# A nanobody against a durum wheat epimerase/dehydratase domain

How do you grip a protein surface where aromatic rings lie among charged and polar side chains? Rings offer something to pack against, but covering them can strip water from their polar neighbours, which then need new partners. That was the problem posed by a largely helical site on the NAD-dependent epimerase/dehydratase domain-containing protein of durum wheat, Triticum turgidum subsp. durum.

Our target had this sequence: MDPCRIIDGEADETCWSDLEFCKNTKTAAEQAAWELAKERKLDLVVINPPLVLGPLLQTVVNASTLHTAKYLDGSMQTYTNAAQAYVHVWDVADAHVRAYEMPNAHGQYLCAGRTLHRSEVCCILAKFFLEYPVPTRCKEGAGEMKKGCRFSSRRIMELGVGITPASQCLYDTVTSLQDKGILPRRHADMS

Our starting binder was this nanobody: QVQLVESGGGLVQAGGSLRLSCGASGTSFIFNIMGWYRQASGKQRELVASIYSRGYTRYADSVKGRFTISRDNAKNTVYLQMNSLKPEDTAVYYCKALKFTDDDLPEYWGQGTQVTVSS

Predicted starting complex, target first:
Amino acid sequence: MDPCRIIDGEADETCWSDLEFCKNTKTAAEQAAWELAKERKLDLVVINPPLVLGPLLQTVVNASTLHTAKYLDGSMQTYTNAAQAYVHVWDVADAHVRAYEMPNAHGQYLCAGRTLHRSEVCCILAKFFLEYPVPTRCKEGAGEMKKGCRFSSRRIMELGVGITPASQCLYDTVTSLQDKGILPRRHADMS
Amino acid sequence: QVQLVESGGGLVQAGGSLRLSCGASGTSFIFNIMGWYRQASGKQRELVASIYSRGYTRYADSVKGRFTISRDNAKNTVYLQMNSLKPEDTAVYYCKALKFTDDDLPEYWGQGTQVTVSS
């Protein structure tokens, strides 16, 4: 009934209630898809990413890339005490291709990179992009940092999908925003 | 010890072409991003082009349509084909490579190669 426990501080595909809580994502849509697949006798494969980052695939900034951009444009004076799992858009795309190509692919696959606290996100952004006013203080003040949920990508990696470092996810997101004119470029190119 | 070595610079007339190469040694890993920067006399270093290990490319606006970046992952080498060269392209061209890790951001630079475009 409660299907799973987090093993060694990581959630996997067997932890429905923990995954729903940690992803901050409704699993009702996933459950509905599985019920429809059973009703229609379909062989369903599902890829579950957390927050997807990387170069924009379209000209419009979506909520995922706004998650990063808000720390760069001066609109945030502090970061919140929260953690989030990230994954690169190319790894998610690779996961979908591999699941389509591999005849033994079945069921649910998590496709997740590292879980980072907002302080770690801001630290990485400040190291890469010195020109932006990245927050340095937590809104909730000094205290115990929430760890968030970590996810196992073992099953998708067994299909041959690589997981890109979170620092590259952030770097590629920001450079894509610069290329599209949403954020100003580093001033070193202009002086 | 990782080393980046540029080659292919030189003197060329306006409208001409050059091909820069940058080879990496002292590593068994493939860089996530390789690219070219340039610095004209008295100016700051600027991005020219970069390329990801998966082939995604970025270009400065001033070189789009004239320059092409490519890479050979097996040789850990990046190339810059420079066509329709202008006197404004005169600069020292530097190779840069990035390797992303969880918490570390190693970046590597070559020594530079001079490109001079005469009018």

Residues are numbered sequentially along each chain, without an antibody numbering scheme. All structures and outcomes came from computation, and none was measured in an experiment.

At the start, the binder's CDR2 loop gathered around target Trp90, while CDR1 met target Gln168 and Tyr171. CDR3 reached across target Phe128, Ser167 and Arg114. A script chose the mutations, and each trial was compared with its parent, the best design up to that point.

## CDR2 and the neighbouring loops

The first trial combined Tyr52Arg and Arg58Lys in CDR2 with Phe100Trp in CDR3, and the modelled interface deteriorated sharply. In the parent, Tyr52 lay against target Trp90 and hydrogen-bonded to target Asp172, and Arg58 formed a salt bridge with target Asp179. Binder Phe100 nestled among target Phe128, Pro165, Ser167, Gln168 and Tyr171. The variant could not be placed reliably, and no single mutation could be blamed.

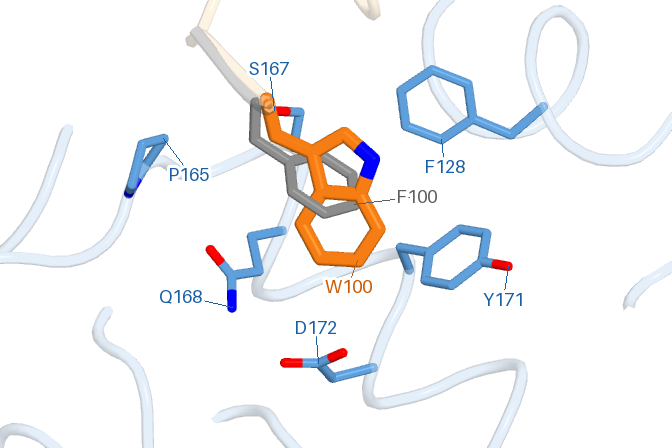
Phe100Trp, with the old side chain in gray, the new one in orange, and target residues including Phe128, Pro165 and Tyr171 in blue. Throughout, dashed lines are the polar contacts of just the one model drawn; the description keeps to bonds found in a majority of the models.

With Tyr56Phe in CDR2, the modelled interface stayed about the same. Either ring rested on target Trp90, suggesting that the tyrosine hydroxyl contributed little there. The parent was kept.

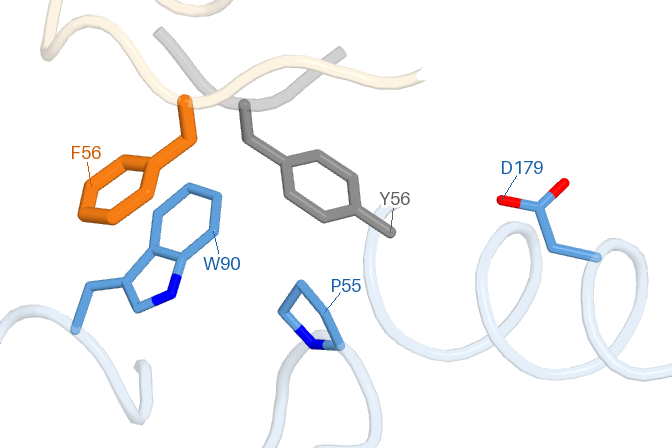
Tyr56Phe beside target Pro55, Trp90 and Asp179.

Next came Asn32Asp in CDR1 together with Tyr52Phe, and the modelled interface deteriorated severely. The parent's Asn32 had hydrogen-bonded to target Gln168, and its Tyr52 to target Asp172. Removing a hydroxyl donor while adding negative charge near an acidic residue may have been costly, but there was no dependable pose in which to check.

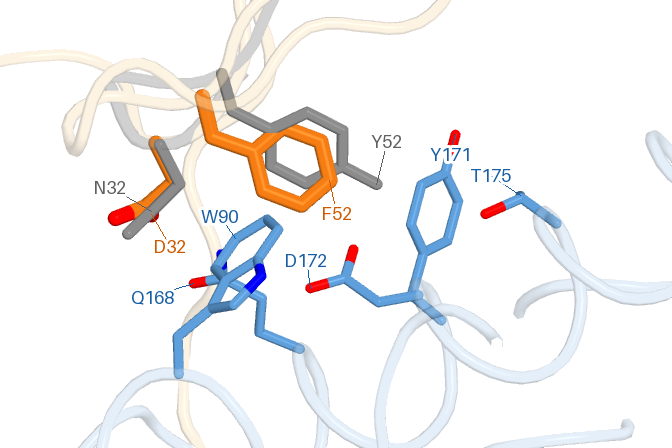
Tyr52Phe and Asn32Asp with target Trp90, Gln168, Tyr171 and Asp172.

Pairing Tyr52His with Thr101Gln in CDR3 improved the modelled interface. Histidine, a smaller ring that can also donate a hydrogen bond, preserved the packing on target Trp90 and Asp172 and the bond to that aspartate. Binder Gln101 made no lasting contact, whereas threonine had bonded through its backbone to target Ser167. These contacts did not account for the gain. Both mutations went into the new parent.

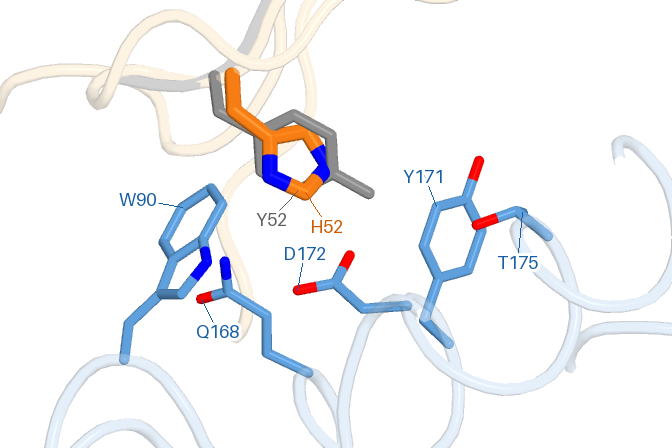
Tyr52His among target Trp90, Gln168, Asp172 and Thr175.

When His52Ile was tried with Leu105Gln in CDR3, the modelled interface deteriorated. Isoleucine, which has no polar group, lost the bond to target Asp172 and lay against target Tyr171 instead. Binder Gln105 kept leucine's contact with target Phe128, gave up target Tyr171 and made a backbone hydrogen bond to target Lys127. The whole nanobody shifted, with its Arg58 trading target Asp179 for Glu131. Neither mutation was kept.

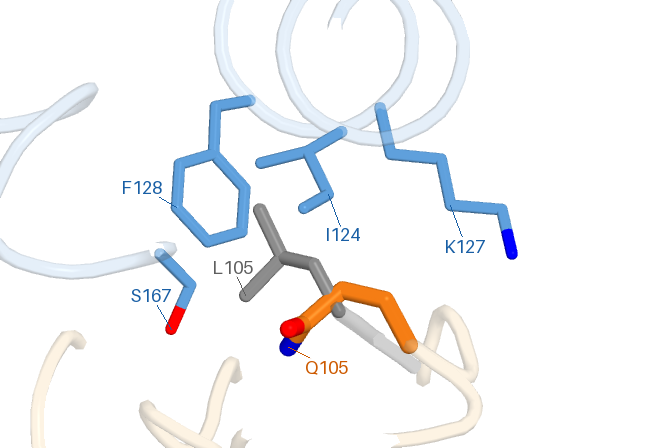
Leu105Gln near target Ile124, Lys127 and Phe128, with the old binder laid onto the new pose.

Arg54Tyr, alone in CDR2, made the modelled interface deteriorate. In this parent, arginine packed against target Trp90 and hydrogen-bonded to its backbone. Tyrosine retained the packing and bonded to target Asp91 and Thr164, so the contacts gave no obvious reason for the decline. Arginine stayed.

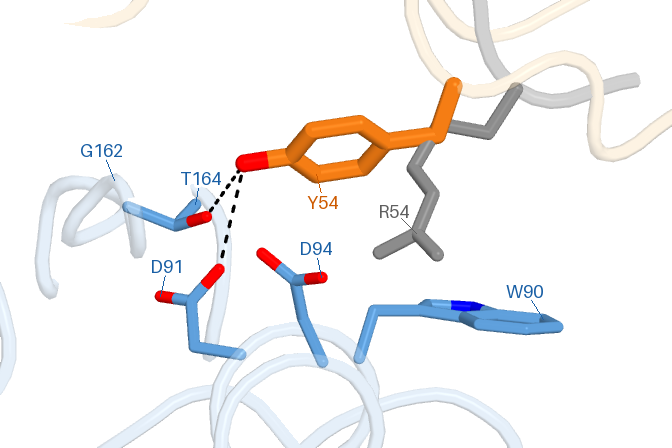
Arg54Tyr with target Trp90, Asp91, Asp94 and Thr164.

The following trial joined Arg54Lys to Phe100Leu and brought a large deterioration of the modelled interface. No trustworthy pose emerged. Lysine kept the charge but lacked arginine's flat guanidinium group, a good partner for a ring like target Trp90. Leucine removed the aromatic ring that had touched target Phe128 and Tyr171. Either loss could have mattered.

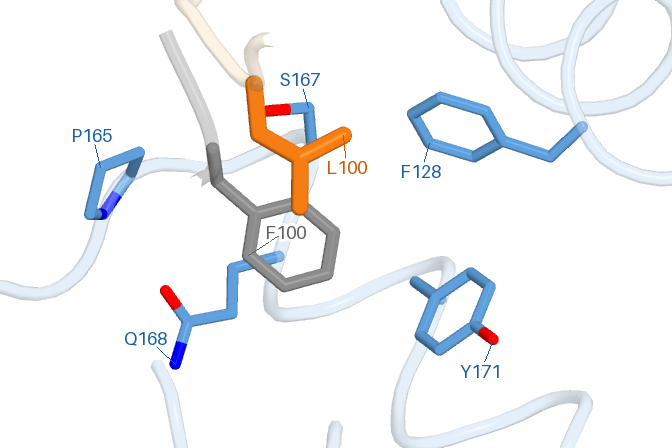
Phe100Leu amid target Phe128, Pro165, Ser167, Gln168 and Tyr171.

With Arg54Phe by itself, the modelled interface deteriorated greatly, leaving the nanobody without a convincing placement. Phenylalanine's side chain could replace neither arginine's bond to the target Trp90 backbone nor the bonds tyrosine had made. Since tyrosine fared less badly on the same parent, we can infer that a polar group helped here.

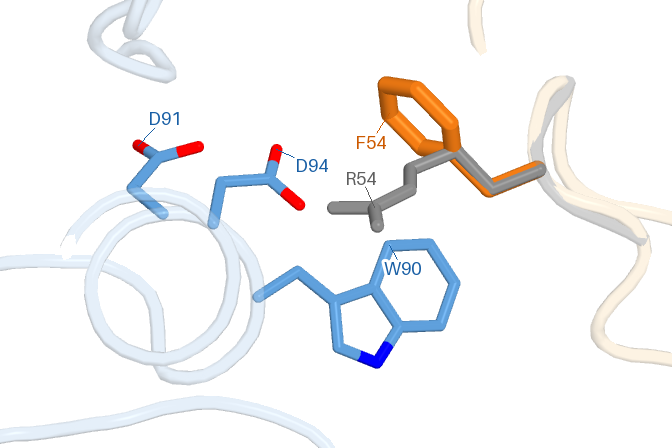
Arg54Phe near target Trp90, Asp91 and Asp94, with the variant laid onto the earlier design's pose.

## CDR3 along target Arg114, Lys127 and Phe128

Asp102Glu left the modelled interface essentially unchanged. The parent's aspartate made a backbone hydrogen bond to target Ser167, while the longer glutamate leaned on target Arg114 and formed a salt bridge with it. One interaction seemed to have been exchanged for another of similar worth, and aspartate was retained.

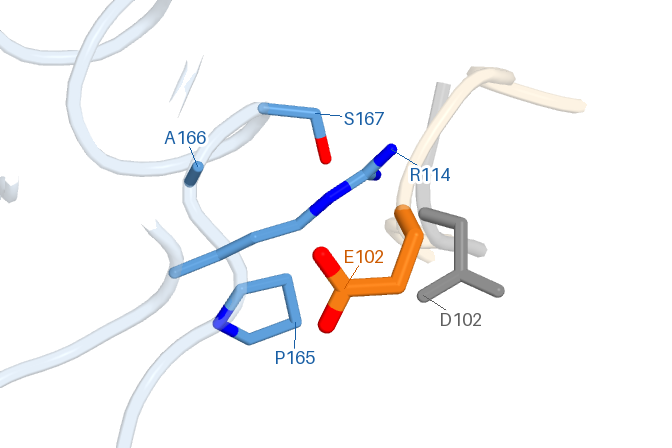
Asp102Glu beside target Arg114, Pro165, Ala166 and Ser167.

Then came Leu105Lys, and the modelled interface improved. Both side chains packed against target Phe128 and Tyr171, so the partners alone did not explain it. Lysine has a hydrocarbon stem that can lie along a ring, and its positive tip may have suited those aromatic faces or the binder's own acidic loop. Lys105 was carried forward.

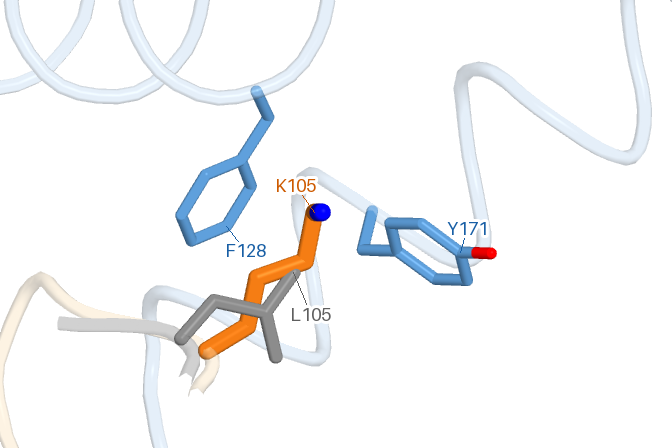
Leu105Lys with target Phe128 and Tyr171.

The trial of Asp103Tyr improved the modelled interface again. Aspartate had formed a salt bridge with target Arg114, but it also sat near the like charge of target Glu120. Neutral tyrosine hydrogen-bonded to both and packed on the glutamate, while keeping the contact with target Ile124 and the backbone bond to target Lys127.

Relief of charge repulsion was a plausible reason, along with the larger packing surface. Nearby, binder Asp102 gained a salt bridge to target Arg114, and binder Gln101 took over from it in bonding to target Ser167. This design became the parent.

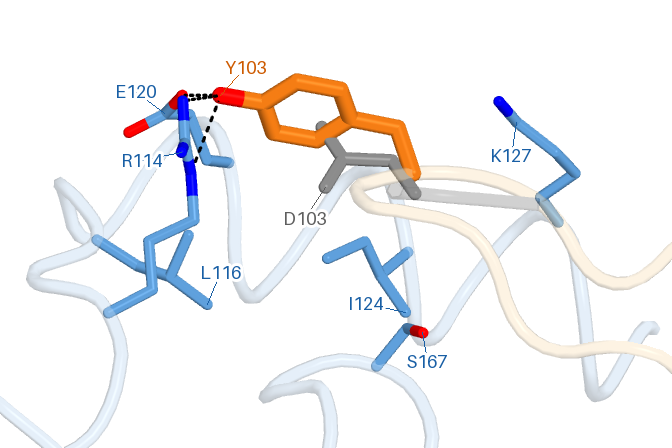
Asp103Tyr among target Arg114, Glu120, Ile124 and Lys127.

One residue along, Asp104Met caused the modelled interface to deteriorate. Aspartate had only grazed target Lys127, Phe128 and Ser167, and methionine brushed just the latter two. Elsewhere, binder Gln101 lost its bond to target Ser167, and CDR2 lost packing on target Asp172 and Pro55. The aspartate, which stayed, may have mattered for how the loop sat.

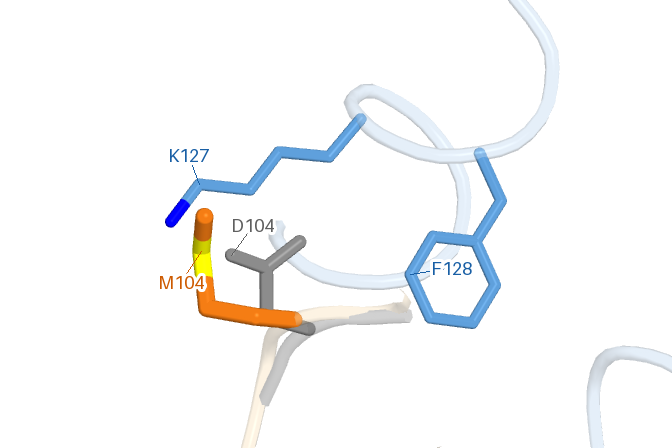
Asp104Met next to target Lys127 and Phe128.

After Lys105Pro, the modelled interface deteriorated as well. Proline kept target Phe128 but left Tyr171, touching target Ile124 and Ser167 and making a backbone bond to target Lys127. The pose moved, and binder His52 lost its hold on target Trp90 and Asp172. Proline's constrained backbone perhaps reshaped CDR3 at the expense of CDR2, and lysine remained.

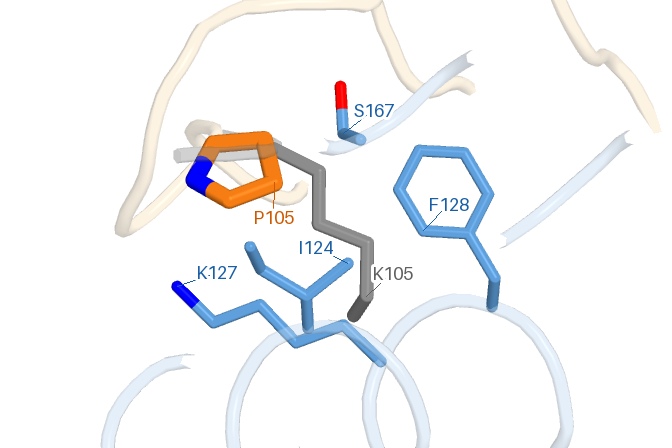
Lys105Pro with target Ile124, Lys127, Phe128 and Ser167, the old binder being laid onto the new pose.

Phe100Trp, Asp102Ser and Tyr103Arg arrived together, and the modelled interface deteriorated steeply. They altered the ring beside target Phe128 and Tyr171, removed the acid paired with target Arg114, and put a positive charge where tyrosine had bonded to that same arginine. Crowding and repulsion were both conceivable, but the pose was too uncertain to say. The parent stood.

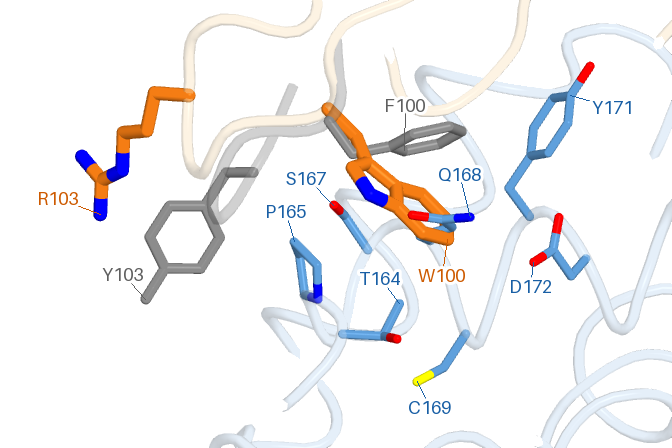
Phe100Trp and Tyr103Arg with target Pro165, Ser167, Gln168 and Tyr171, the variant being laid onto the earlier design's pose.

## Polar positions across the loops

In CDR1, Asn32Arg produced a large deterioration of the modelled interface. Asparagine had both packed against target Gln168 and hydrogen-bonded to it, whereas arginine hardly reached that residue or target Pro165. CDR2 contacts also rearranged, with binder His52 now bonding to target Gln168. A short, neutral amide apparently fitted this spot better than a long cation.

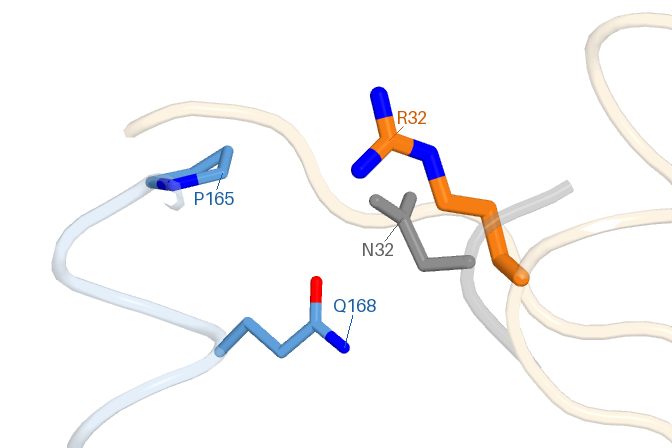
Asn32Arg beside target Pro165 and Gln168.

Back in CDR3, Asp104Ser made the modelled interface deteriorate sharply. Serine, like aspartate, made only glancing contact with target Lys127, but its neighbours changed. Binder Gln101, Asp102 and Tyr103 lost their polar links to target Ser167, Arg114 and Glu120, respectively, and new contacts from binder Phe100 and Pro106 did not compensate. Together with the methionine result, this suggested that the carboxylate helped organize the loop.

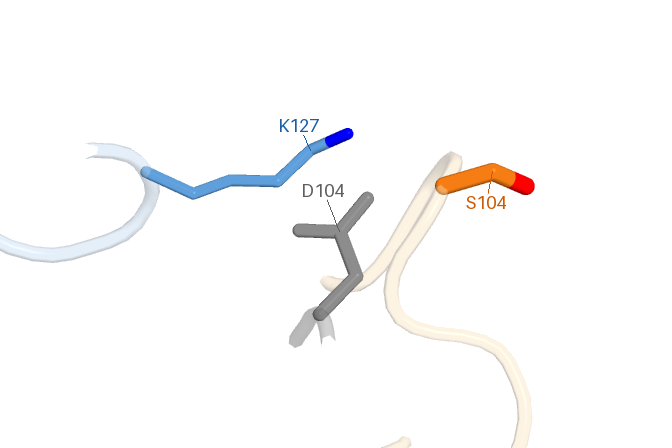
Asp104Ser near target Lys127, with the old binder laid onto the new pose.

A trial combining Arg54Tyr in CDR2 with Gln101Thr and Pro106Asp in CDR3 improved the modelled interface, and all three were kept. Tyr54 stayed against target Trp90 and replaced this parent's salt bridge to target Asp91 with hydrogen bonds to target Asp91 and Thr164. The restored Thr101 kept the backbone bond to target Ser167, and position 106 had no persistent target contact before or after.

Meanwhile, binder Asp102 gained bonds to the backbone of target Ala166 and Ser167. Binder Tyr103 picked up target Leu116 but lost its bonds to target Arg114 and Glu120, and binder His52 came off target Trp90. Remember that Arg54Tyr alone had been a setback in an earlier parent. Its value may have depended on context, or its companions may have supplied the gain.

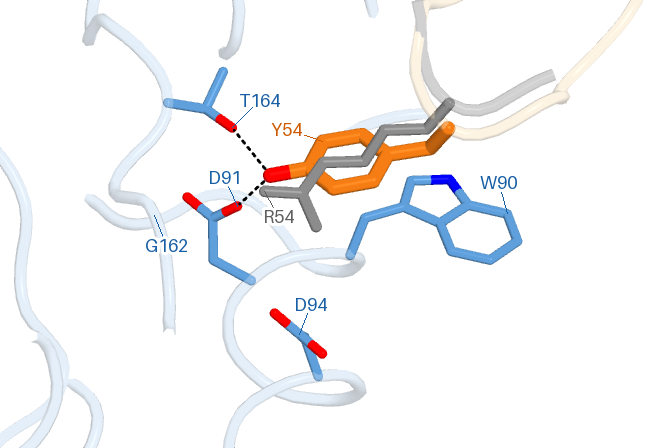
Arg54Tyr alongside target Trp90, Asp91, Gly162 and Thr164.

## The whole interface

That last variant was the best design overall: QVQLVESGGGLVQAGGSLRLSCGASGTSFIFNIMGWYRQASGKQRELVASIHSYGYTRYADSVKGRFTISRDNAKNTVYLQMNSLKPEDTAVYYCKALKFTDYDKDEYWGQGTQVTVSS

It differed from the start by Tyr52His, Arg54Tyr, Asp103Tyr, Leu105Lys and Pro106Asp. Its modelled interface was greatly improved over the starting one and was predicted with confidence.

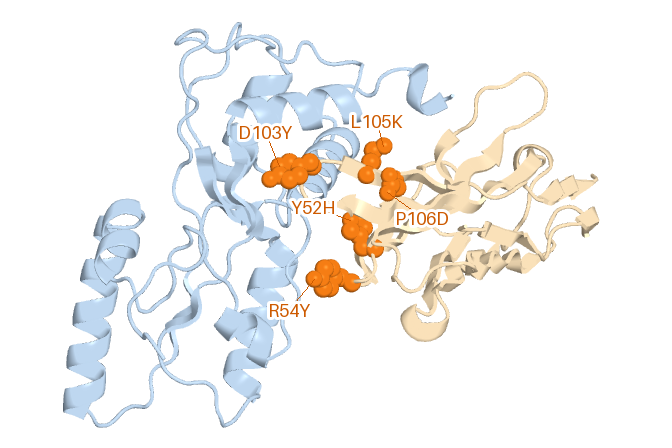
The final complex, with the target in pale blue, the binder in pale orange and the side chains that differ from the start as orange spheres.

So what did this target want from a binder? At the centre, the predictions favored covering target Phe128 and Tyr171 with binder Phe100 and Lys105, supported on the tyrosine by binder Ile33 and Leu98. Lysine outperformed leucine and proline at 105. Every variant that replaced Phe100 fared far worse, although each carried other mutations too.

Around target Trp90, the predictions favored side chains able both to pack and to hydrogen-bond: histidine or tyrosine at binder position 52, facing target Asp172, and arginine or, in the final context, tyrosine at 54. Either tyrosine or phenylalanine served at 56. Binder Asn32 supplied a small amide for target Gln168, and binder Arg58 a positive charge for target Asp179.

Along CDR3, they favored tyrosine over aspartate at 103 and accepted either acid at 102, near target Arg114. They also favored Asp104, which in the final model formed a salt bridge with target Lys127 and joined its neighbours in backbone bonding to target Ser167.

The changes to avoid, by these predictions, were arginine at 32, a ring with no polar group at 54, proline at 105, and methionine or serine at 104, a position that had looked dispensable from its contacts until it was mutated.